Nanobody design against the PTS system cellobiose-specific IIA component

Target, the PTS system cellobiose-specific IIA component: MTDFNEWEQTLFQLILHAGSARSFAKEAAEYAENYQWEDAEKSLQQANDEQTQAHKINTSIITKAARGEDVPFSVLLVHSLDLLMLAWAEIDNTEQVIRMNKRIETLEKEVAKCQNQQSKK

Starting nanobody, numbered sequentially along its chain: QVQLVETGGGLVQTGGSLRLSCKASGRTSSIYFMGWFRQAPGKERDFVAKINLNTDFLTYADSVKGRFTISRDNASNMVYLLMNNLKPEDTAVYYCAASLSWDPRLRSPEDADYWGQGTQVTVSS

Computed backbone of the complex, before any changes:
């Protein structure tokens, strides 16, 4: 017999870790927008660590299904899987935000150089 | 269903450079991450560098940051590791790795779905 309370606890843990991963990814993007690269890297690492924990839980669910064990369908399951997918997408988006802001910072420095050279002429 | 073949290893003097290449073949459209790991004698396989093929985001181990550069060529399904300013402690077998999954994000050897056979890099004093 599946312990329904234990099943709900598993889904809540998945939700917790996926939600934390999203929060850290958002934090990393905010640091990147302010050119705070060390802080962005730390927050991105924390996002990846939380995503790893969510992945382990999702893998255990998939393993149970592969064994033919009953994996109950519920709104809570759908919600937990939605948050997992959002965490993945948000980490990838944050990586792009970091890349773009590094390029923006470089370009802003080059523009400042050009303005200085023009004022010296 | 993915095959990875490394080339470019060899013997080089301290301070020298090498470029490793990894050719991916087979069902390569499903690869999410590619990267490099290395294994020194008597040690575990350690992360070196990776590229997220969806975002082009590059990640490096601290010990190689500033000296190694990972890059890719989509047209040829090649990933490269340019190793500059080589040190004796860089001596290892270098392995190309690929992950088909967006999660885990190829941070540890157990995250890899496919490995190359490895190529020896030896840095002499």
């Amino acid at each position: 017999m599946t312990d329904f309370n234990e099943w709900e606890q598993t889904l809540f843990q998945l939700i917790l870790h996926a939600g934390s991963a999203r929060s850290f990814a958002k934090e990393a993007a905010e640091y990147a927008e302010n050119y705070q690269w060390e802080d962005a890297e730390k927050s991105l690492q924390q996002a990846n660590d939380e995503q790893t924990q969510a992945h382990k839980i999702n893998t255990s669910i998939i393993t149970k299904a592969a064994r033919g064990e009953d994996v109950p369908f519920s709104v809570l399951l759908v919600h937990s899987l939605d948050l997992l997918m959002l965490a993945w997408a948000e980490i990838d988006n944050t990586e792009q935000v970091i890349r773009m802001n590094k390029r923006i910072e470089t370009l802003e420095k080059e523009v400042a150089k050009c303005q200085n050279q023009q004022s010296k002429k | 269903q993915v095959q990875l073949v490394e080339t470019g290893g060899g013997l080089v003097q301290t301070g020298g450079s090498l470029r490793l290449s990894c050719k991916a073949s087979g069902r390569t459209s499903s690869i999410y991450f590619m990267g490099w790991f290395r294994q020194a004698p008597g040690k575990e396989r350690d992360f070196v560098a990776k590229i997220n093929l969806n975002t082009d985001f590059l990640t490096y181990a601290d010990s190689v940051k500033g000296r190694f550069t990972i890059s890719r060529d989509n047209a040829s399904n090649m990933v490269y590791l340019l190793m500059n300013n080589l040190k004796p402690e860089d001596t290892a077998v270098y392995y190309c790795a690929a992950s088909l999954s967006w999660d885990p994000r190829l941070r540890s050897p157990e995250d890899a779905d496919y490995w190359g056979q490895g190529t020896q890099v030896t840095v002499s004093s």

All structures, and all verdicts on whether a change strengthens, weakens or preserves binding, are computed rather than measured.

1. Q: With the starting nanobody as the template, what is the effect of isoleucine in place of Thr55, phenylalanine in place of Trp102 and methionine in place of Arg107?
A: The combination is predicted to be severely damaging. In the template, Thr55 in CDR2 hydrogen-bonds to target Glu95, Trp102 in CDR3 rests against target Met85 and Trp88, and Arg107 grazes target Gln45. The variant cannot be placed reliably, so its contacts are unknown. Losing the threonine hydroxyl or shrinking the aromatic ring could matter, but no single replacement can be blamed.

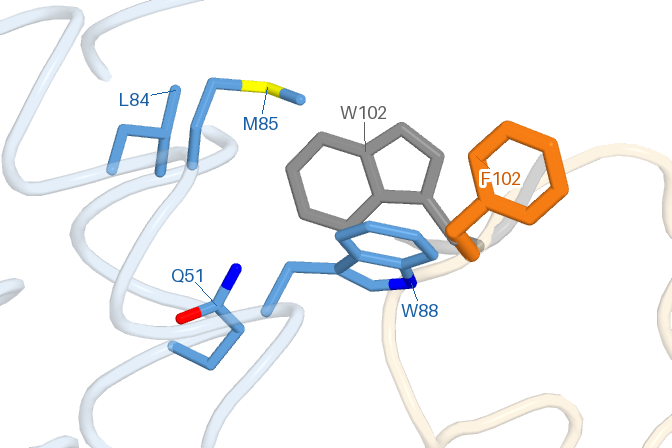
Phenylalanine (orange) in place of Trp102 (gray), overlaid on the template's pose, with target Gln51, Leu84, Met85 and Trp88 in blue. Each close-up shows one of several predicted models, with close polar atoms joined by dashes; the description keeps to bonds found in a majority of the models.

2. Q: How does the binder fare with proline in place of Asp103 in CDR3?
A: It comes out far behind in the prediction. Asp103 lies against target Gln51 and His55, hydrogen-bonding to the histidine through both side chain and backbone. No dependable binding position emerges for the variant. Proline has neither a carboxylate nor a backbone NH, and it restricts the loop's shape, which may be costly with the neighbouring residues this template has.

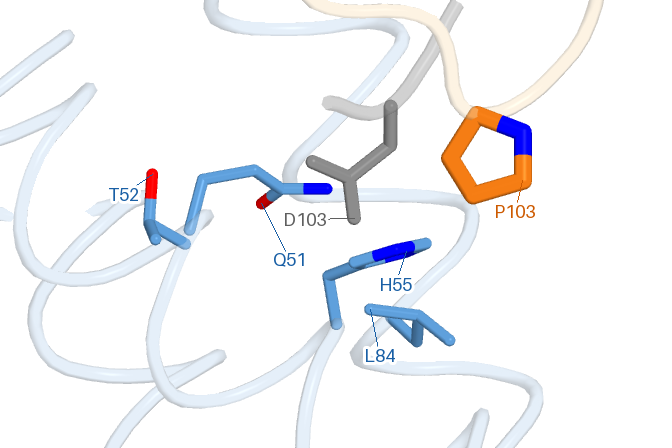
Proline in place of Asp103, overlaid on the template's pose beside target Gln51, Thr52, His55 and Leu84.

3. Q: What follows from tryptophan in place of Tyr32 and asparagine in place of Asp103?
A: This variant is expected to be a much weaker binder. Tyr32 in CDR1 touches target Trp88 and hydrogen-bonds to target Asp92. Tryptophan is bulkier and lacks the hydroxyl, while asparagine removes the negative charge beside target His55. Either could contribute, but the modelled complex is too uncertain to show new contacts.

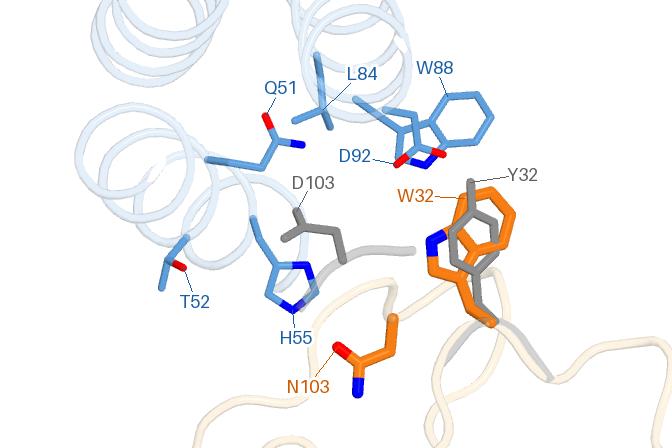
Tryptophan in place of Tyr32 and asparagine in place of Asp103, overlaid on the template's pose near target His55, Trp88 and Asp92.

4. Q: What does proline in place of Thr55 do?
A: The replacement is predicted to be highly damaging. Thr55 sits against target Asp92, Glu95 and Gln96, with a hydrogen bond to Glu95 and a backbone hydrogen bond to target Arg99. The variant finds no convincing fit. Proline removes the hydroxyl and constrains the backbone, so it probably disturbs this polar network.

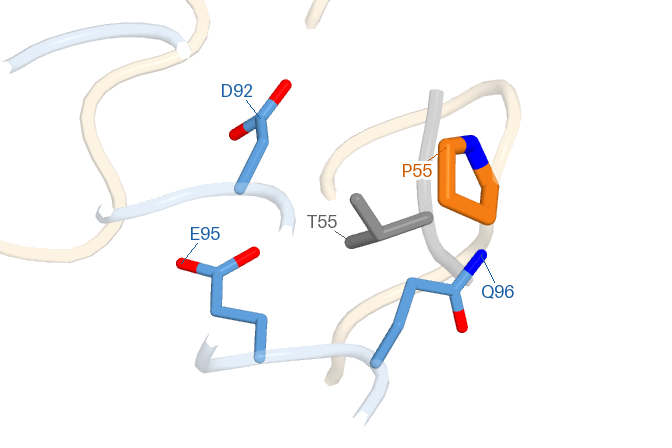
Proline in place of Thr55, overlaid on the template's pose beside target Asp92, Glu95 and Gln96.

5. Q: What happens with aspartate in place of Tyr32 and isoleucine in place of Pro104?
A: The pair is predicted to be advantageous, and this design becomes the template. Asp32 still touches target Trp88 but gives up tyrosine's contacts with target Asp92. Ile104 keeps proline's contact with target His55 and adds a backbone hydrogen bond to Trp88. Elsewhere, binder Asp103 gains a hydrogen bond to target Asn58 and contact with target Leu84, and binder Arg105 settles against Trp88. Binder Asn54 loses its hydrogen bond to Asp92, and binder Trp102 its packing against Trp88. Removing the proline may let CDR3 reseat itself, although this round does not separate the two replacements.

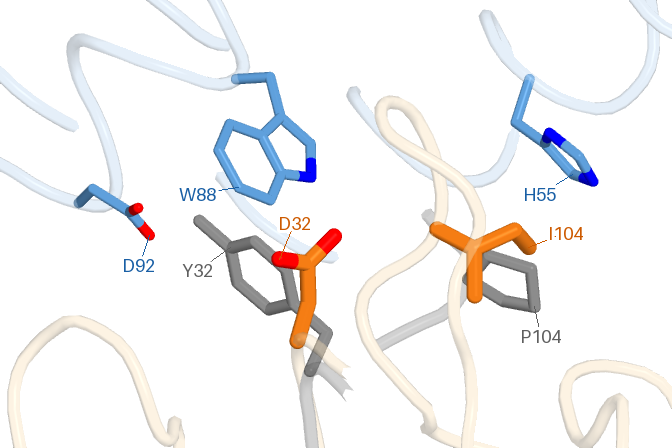
Aspartate in place of Tyr32 and isoleucine in place of Pro104, with target His55, Trp88 and Asp92.

6. Q: How does histidine in place of Asp56 in CDR2 compare with the template?
A: It is predicted to be tolerated, with essentially no change, and is not carried forward. Both side chains only brush target Arg99. Aspartate might seem a natural partner for arginine, but so marginal a contact apparently contributes little.

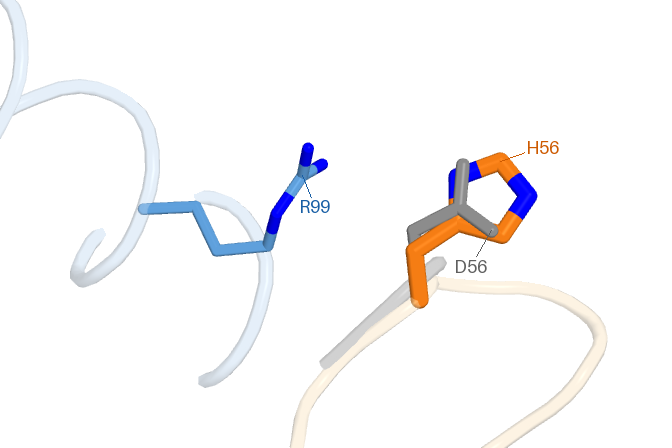
Histidine in place of Asp56, beside target Arg99.

7. Q: What comes of leucine in place of Phe57 and serine in place of Asp103?
A: The variant comes out far behind in the prediction. Phe57 in CDR2 covers target Leu44, Glu95 and Ile98, while Asp103 hydrogen-bonds to target His55 and Asn58. Leucine may cover that largely hydrophobic patch less well than a flat ring, and serine may be too short to reach aspartate's partners. Without a trustworthy model of the complex, both ideas remain conjecture.

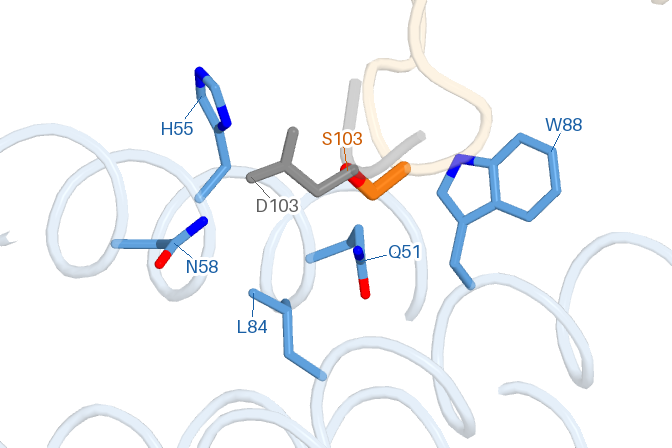
Serine in place of Asp103, overlaid on the template's pose near target His55, Asn58 and Leu84.

8. Q: What is the result of asparagine in place of Asp56, arginine in place of Trp102 and proline in place of Asp103?
A: The design comes out about level in the prediction, so the template stays. Position 56 still skims target Arg99. Arg102 keeps the backbone hydrogen bond to target Trp88 but loses tryptophan's packing against target Leu84 and Met85. Pro103 gives up aspartate's side-chain hydrogen bonds, yet lies against Leu84, Met85 and Trp88 and has a backbone hydrogen bond to target His55. Gains and losses plausibly cancel. The contrast with round 2 suggests that proline's effect depends on its neighbours, perhaps on whether another proline follows it.

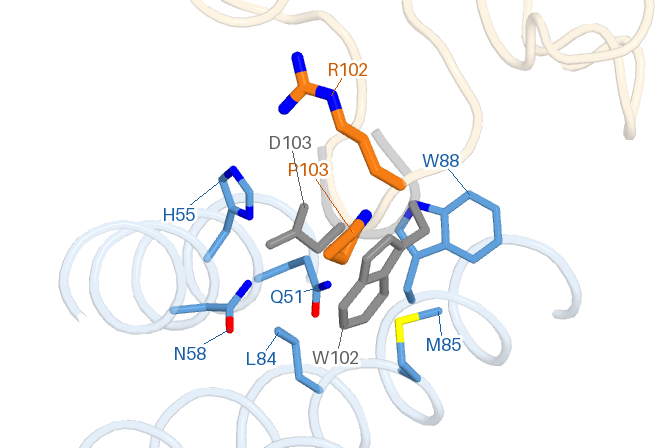
Arginine in place of Trp102 and proline in place of Asp103, with target His55, Leu84, Met85 and Trp88.

9. Q: How does the binder respond to lysine in place of Asn52, tyrosine in place of Phe57 and asparagine in place of Ile104?
A: It is expected to be a far weaker binder. Asn52 in CDR2 hydrogen-bonds to target Asp92 and Glu95, and lysine, despite its complementary charge, may be too long for that spot. Tyrosine adds a hydroxyl to the ring facing target Leu44 and Ile98, and asparagine makes the side chain beside target His55 polar. The variant's placement is uncertain, and the three effects cannot be untangled.

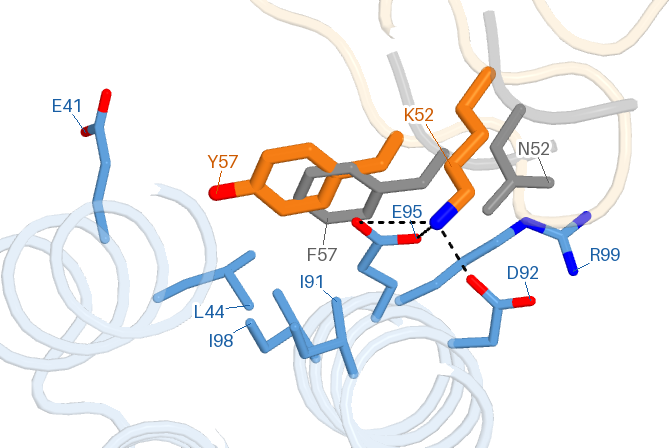
Lysine in place of Asn52 and tyrosine in place of Phe57, with target Leu44, Asp92, Glu95 and Ile98.

10. Q: What about asparagine in place of Asp56, leucine in place of Trp102 and proline in place of Asp103?
A: This design comes out ahead in the prediction, and all three replacements enter the template. Asn56, like aspartate, hardly reaches target Arg99. Leu102 lies against target Met85 and Trp88, whereas tryptophan covered target Leu84 and Met85. Pro103 loses the hydrogen bonds to target His55 and Asn58 but touches His55, Leu84, Met85 and Trp88, with a backbone hydrogen bond to Trp88. Only position 102 differs from round 8, so leucine is favored over arginine here, probably because it suits this nonpolar surface better than a charged group does.

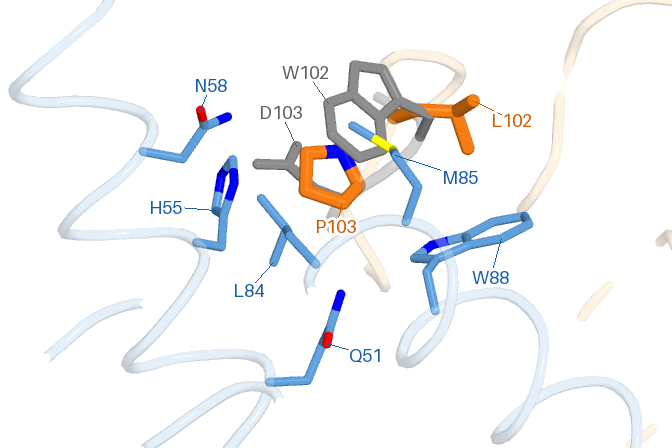
Leucine in place of Trp102 and proline in place of Asp103, with target His55, Leu84, Met85 and Trp88.

11. Q: What is the effect of serine in place of Ile104?
A: The variant is expected to be a stronger binder and becomes the template. Ser104 keeps the backbone hydrogen bond to target Trp88 but drops isoleucine's packing against target His55, and binder Arg105 loses its hydrogen bond to target Asn48. These losses do not explain the gain, though they suggest that a bulky side chain is unnecessary here.

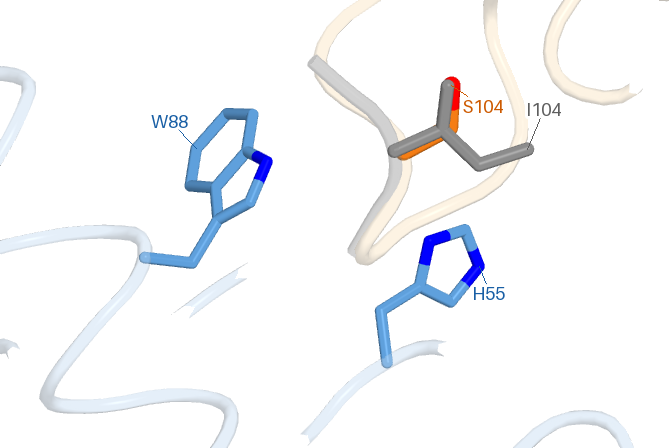
Serine in place of Ile104, with target His55 and Trp88.

12. Q: What happens with tryptophan in place of Leu53, aspartate in place of Asn56 and asparagine in place of Arg105?
A: Together they are predicted to be very damaging, and no credible complex emerges. Arg105 in CDR3 forms salt bridges with target Asp92 and Glu95, lies along target Gln51, Trp88 and Ile91, and hydrogen-bonds to the Trp88 backbone. Short, neutral asparagine cannot form those salt bridges, making it the likeliest cause. Aspartate at the peripheral position 56 was present in earlier templates. Leu53 in CDR2 has no consistent target contact, but a large tryptophan there could also disturb the loop.

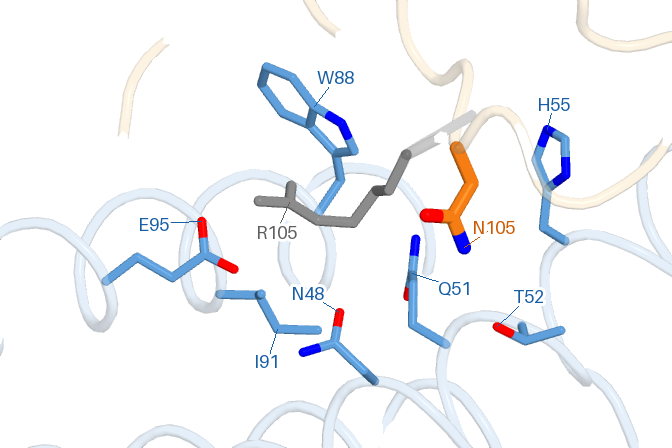
Asparagine in place of Arg105, with target Gln51, Trp88, Ile91 and Glu95.

13. Q: How do tyrosine in place of Asn54 and serine in place of Asn56 affect the design?
A: It comes out far behind in the prediction. Both CDR2 asparagines make only glancing contacts, Asn54 with target Trp88, Asp92 and Gln96, and Asn56 with target Arg99. Those contacts do not account for the drop, and the variant's own are unresolved. Since position 56 accepts several residues, crowding by the tyrosine ring is a reasonable but unproven explanation.

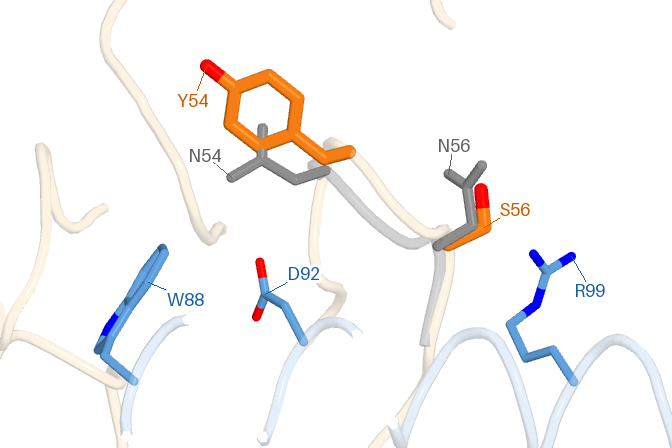
Tyrosine in place of Asn54 and serine in place of Asn56, overlaid on the template's pose near target Trp88, Asp92 and Arg99.

14. Q: What follows from phenylalanine in place of Asn56, asparagine in place of Ser104 and leucine in place of Arg105?
A: A much weaker binder is expected, with no well-defined position on the target. In the template, Asn56 is at the fringe near target Arg99, and Ser104 has a backbone hydrogen bond to target Trp88. Leucine could mimic the nonpolar stem of Arg105 but not its pairing with target Asp92 and Glu95. As in round 12, the lost charge is a plausible cause, although the accompanying replacements may contribute.

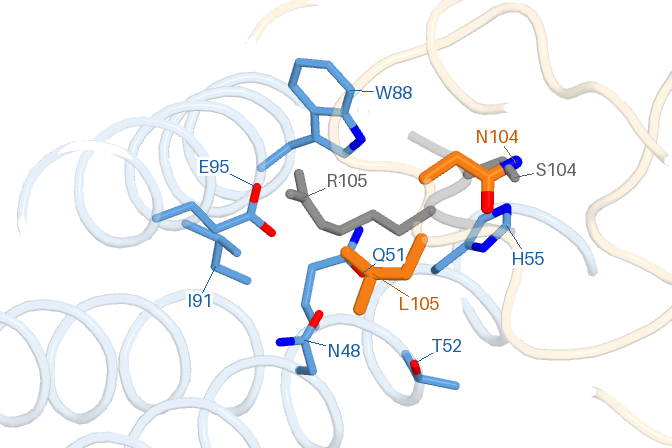
Asparagine in place of Ser104 and leucine in place of Arg105, overlaid on the template's pose near target His55, Trp88, Ile91 and Glu95.

15. Q: What comes of tyrosine in place of Phe33 and glutamate in place of Phe57?
A: The pair is predicted to be severely damaging. Phe33 in CDR1 only grazes target Trp88, whereas Phe57 rests against target Leu44, Glu95, Ile98 and Arg99. Glutamate would remove the ring and bring a negative charge near Glu95, a likely mismatch. The variant cannot be positioned with confidence, however, and an effect of the added tyrosine hydroxyl is not excluded.

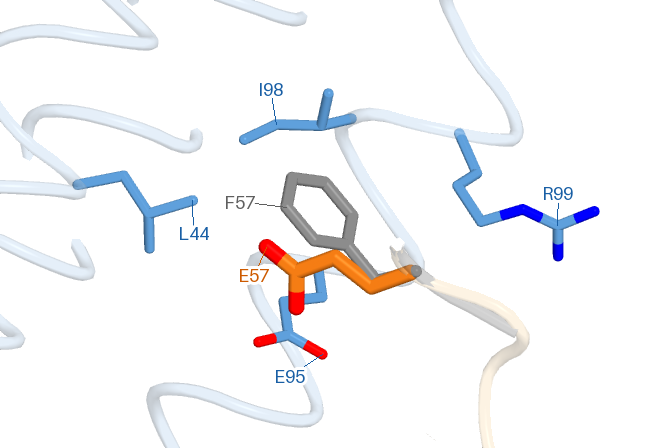
Glutamate in place of Phe57, overlaid on the template's pose beside target Leu44, Glu95, Ile98 and Arg99.

The best design overall is the template from round 11: QVQLVETGGGLVQTGGSLRLSCKASGRTSSIDFMGWFRQAPGKERDFVAKINLNTNFLTYADSVKGRFTISRDNASNMVYLLMNNLKPEDTAVYYCAASLSLPSRLRSPEDADYWGQGTQVTVSS

It carries Asp32, Asn56, Leu102, Pro103 and Ser104 as its replacements. It is expected to be a far stronger binder than the starting nanobody, and its interface is modelled with moderate confidence.

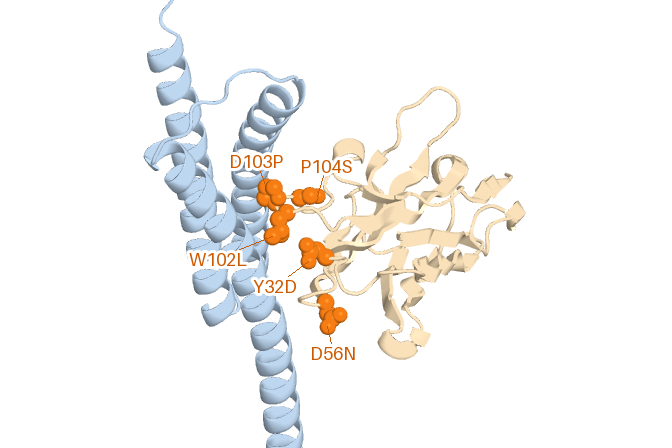
The whole final complex, with the target pale blue, the binder pale orange and the side chains that differ from the start as orange spheres.

On this helical surface, the predictions favor a binder that serves both a nonpolar patch and an acidic one. Against target Leu84, Met85 and Trp88, they favor nonpolar Leu102 and Pro103 in CDR3, followed by a small Ser104, with backbone hydrogen bonds to Trp88. Binder Asp32 also touches that tryptophan. At target Asp92 and Glu95, they favor the binder's long, positive Arg105 and the compact hydrogen-bonding side chains of Asn52 and Thr55, with the ring of Phe57 covering target Leu44 and Ile98 nearby. The case for Asn52, Phe57 and Arg105 rests on contacts and combined replacements, since none is changed alone. Binder Lys65 and Arg107 add modelled salt bridges to target Glu41 and Asp49 respectively, while position 56 accepts aspartate, histidine or asparagine.

The predictions argue against proline at binder position 55, against proline at 103 in the otherwise unchanged starting design, and against choosing arginine over leucine at 102. More tentatively, they discourage removing Arg105, replacing Phe57, or adding bulk at positions 52 and 54.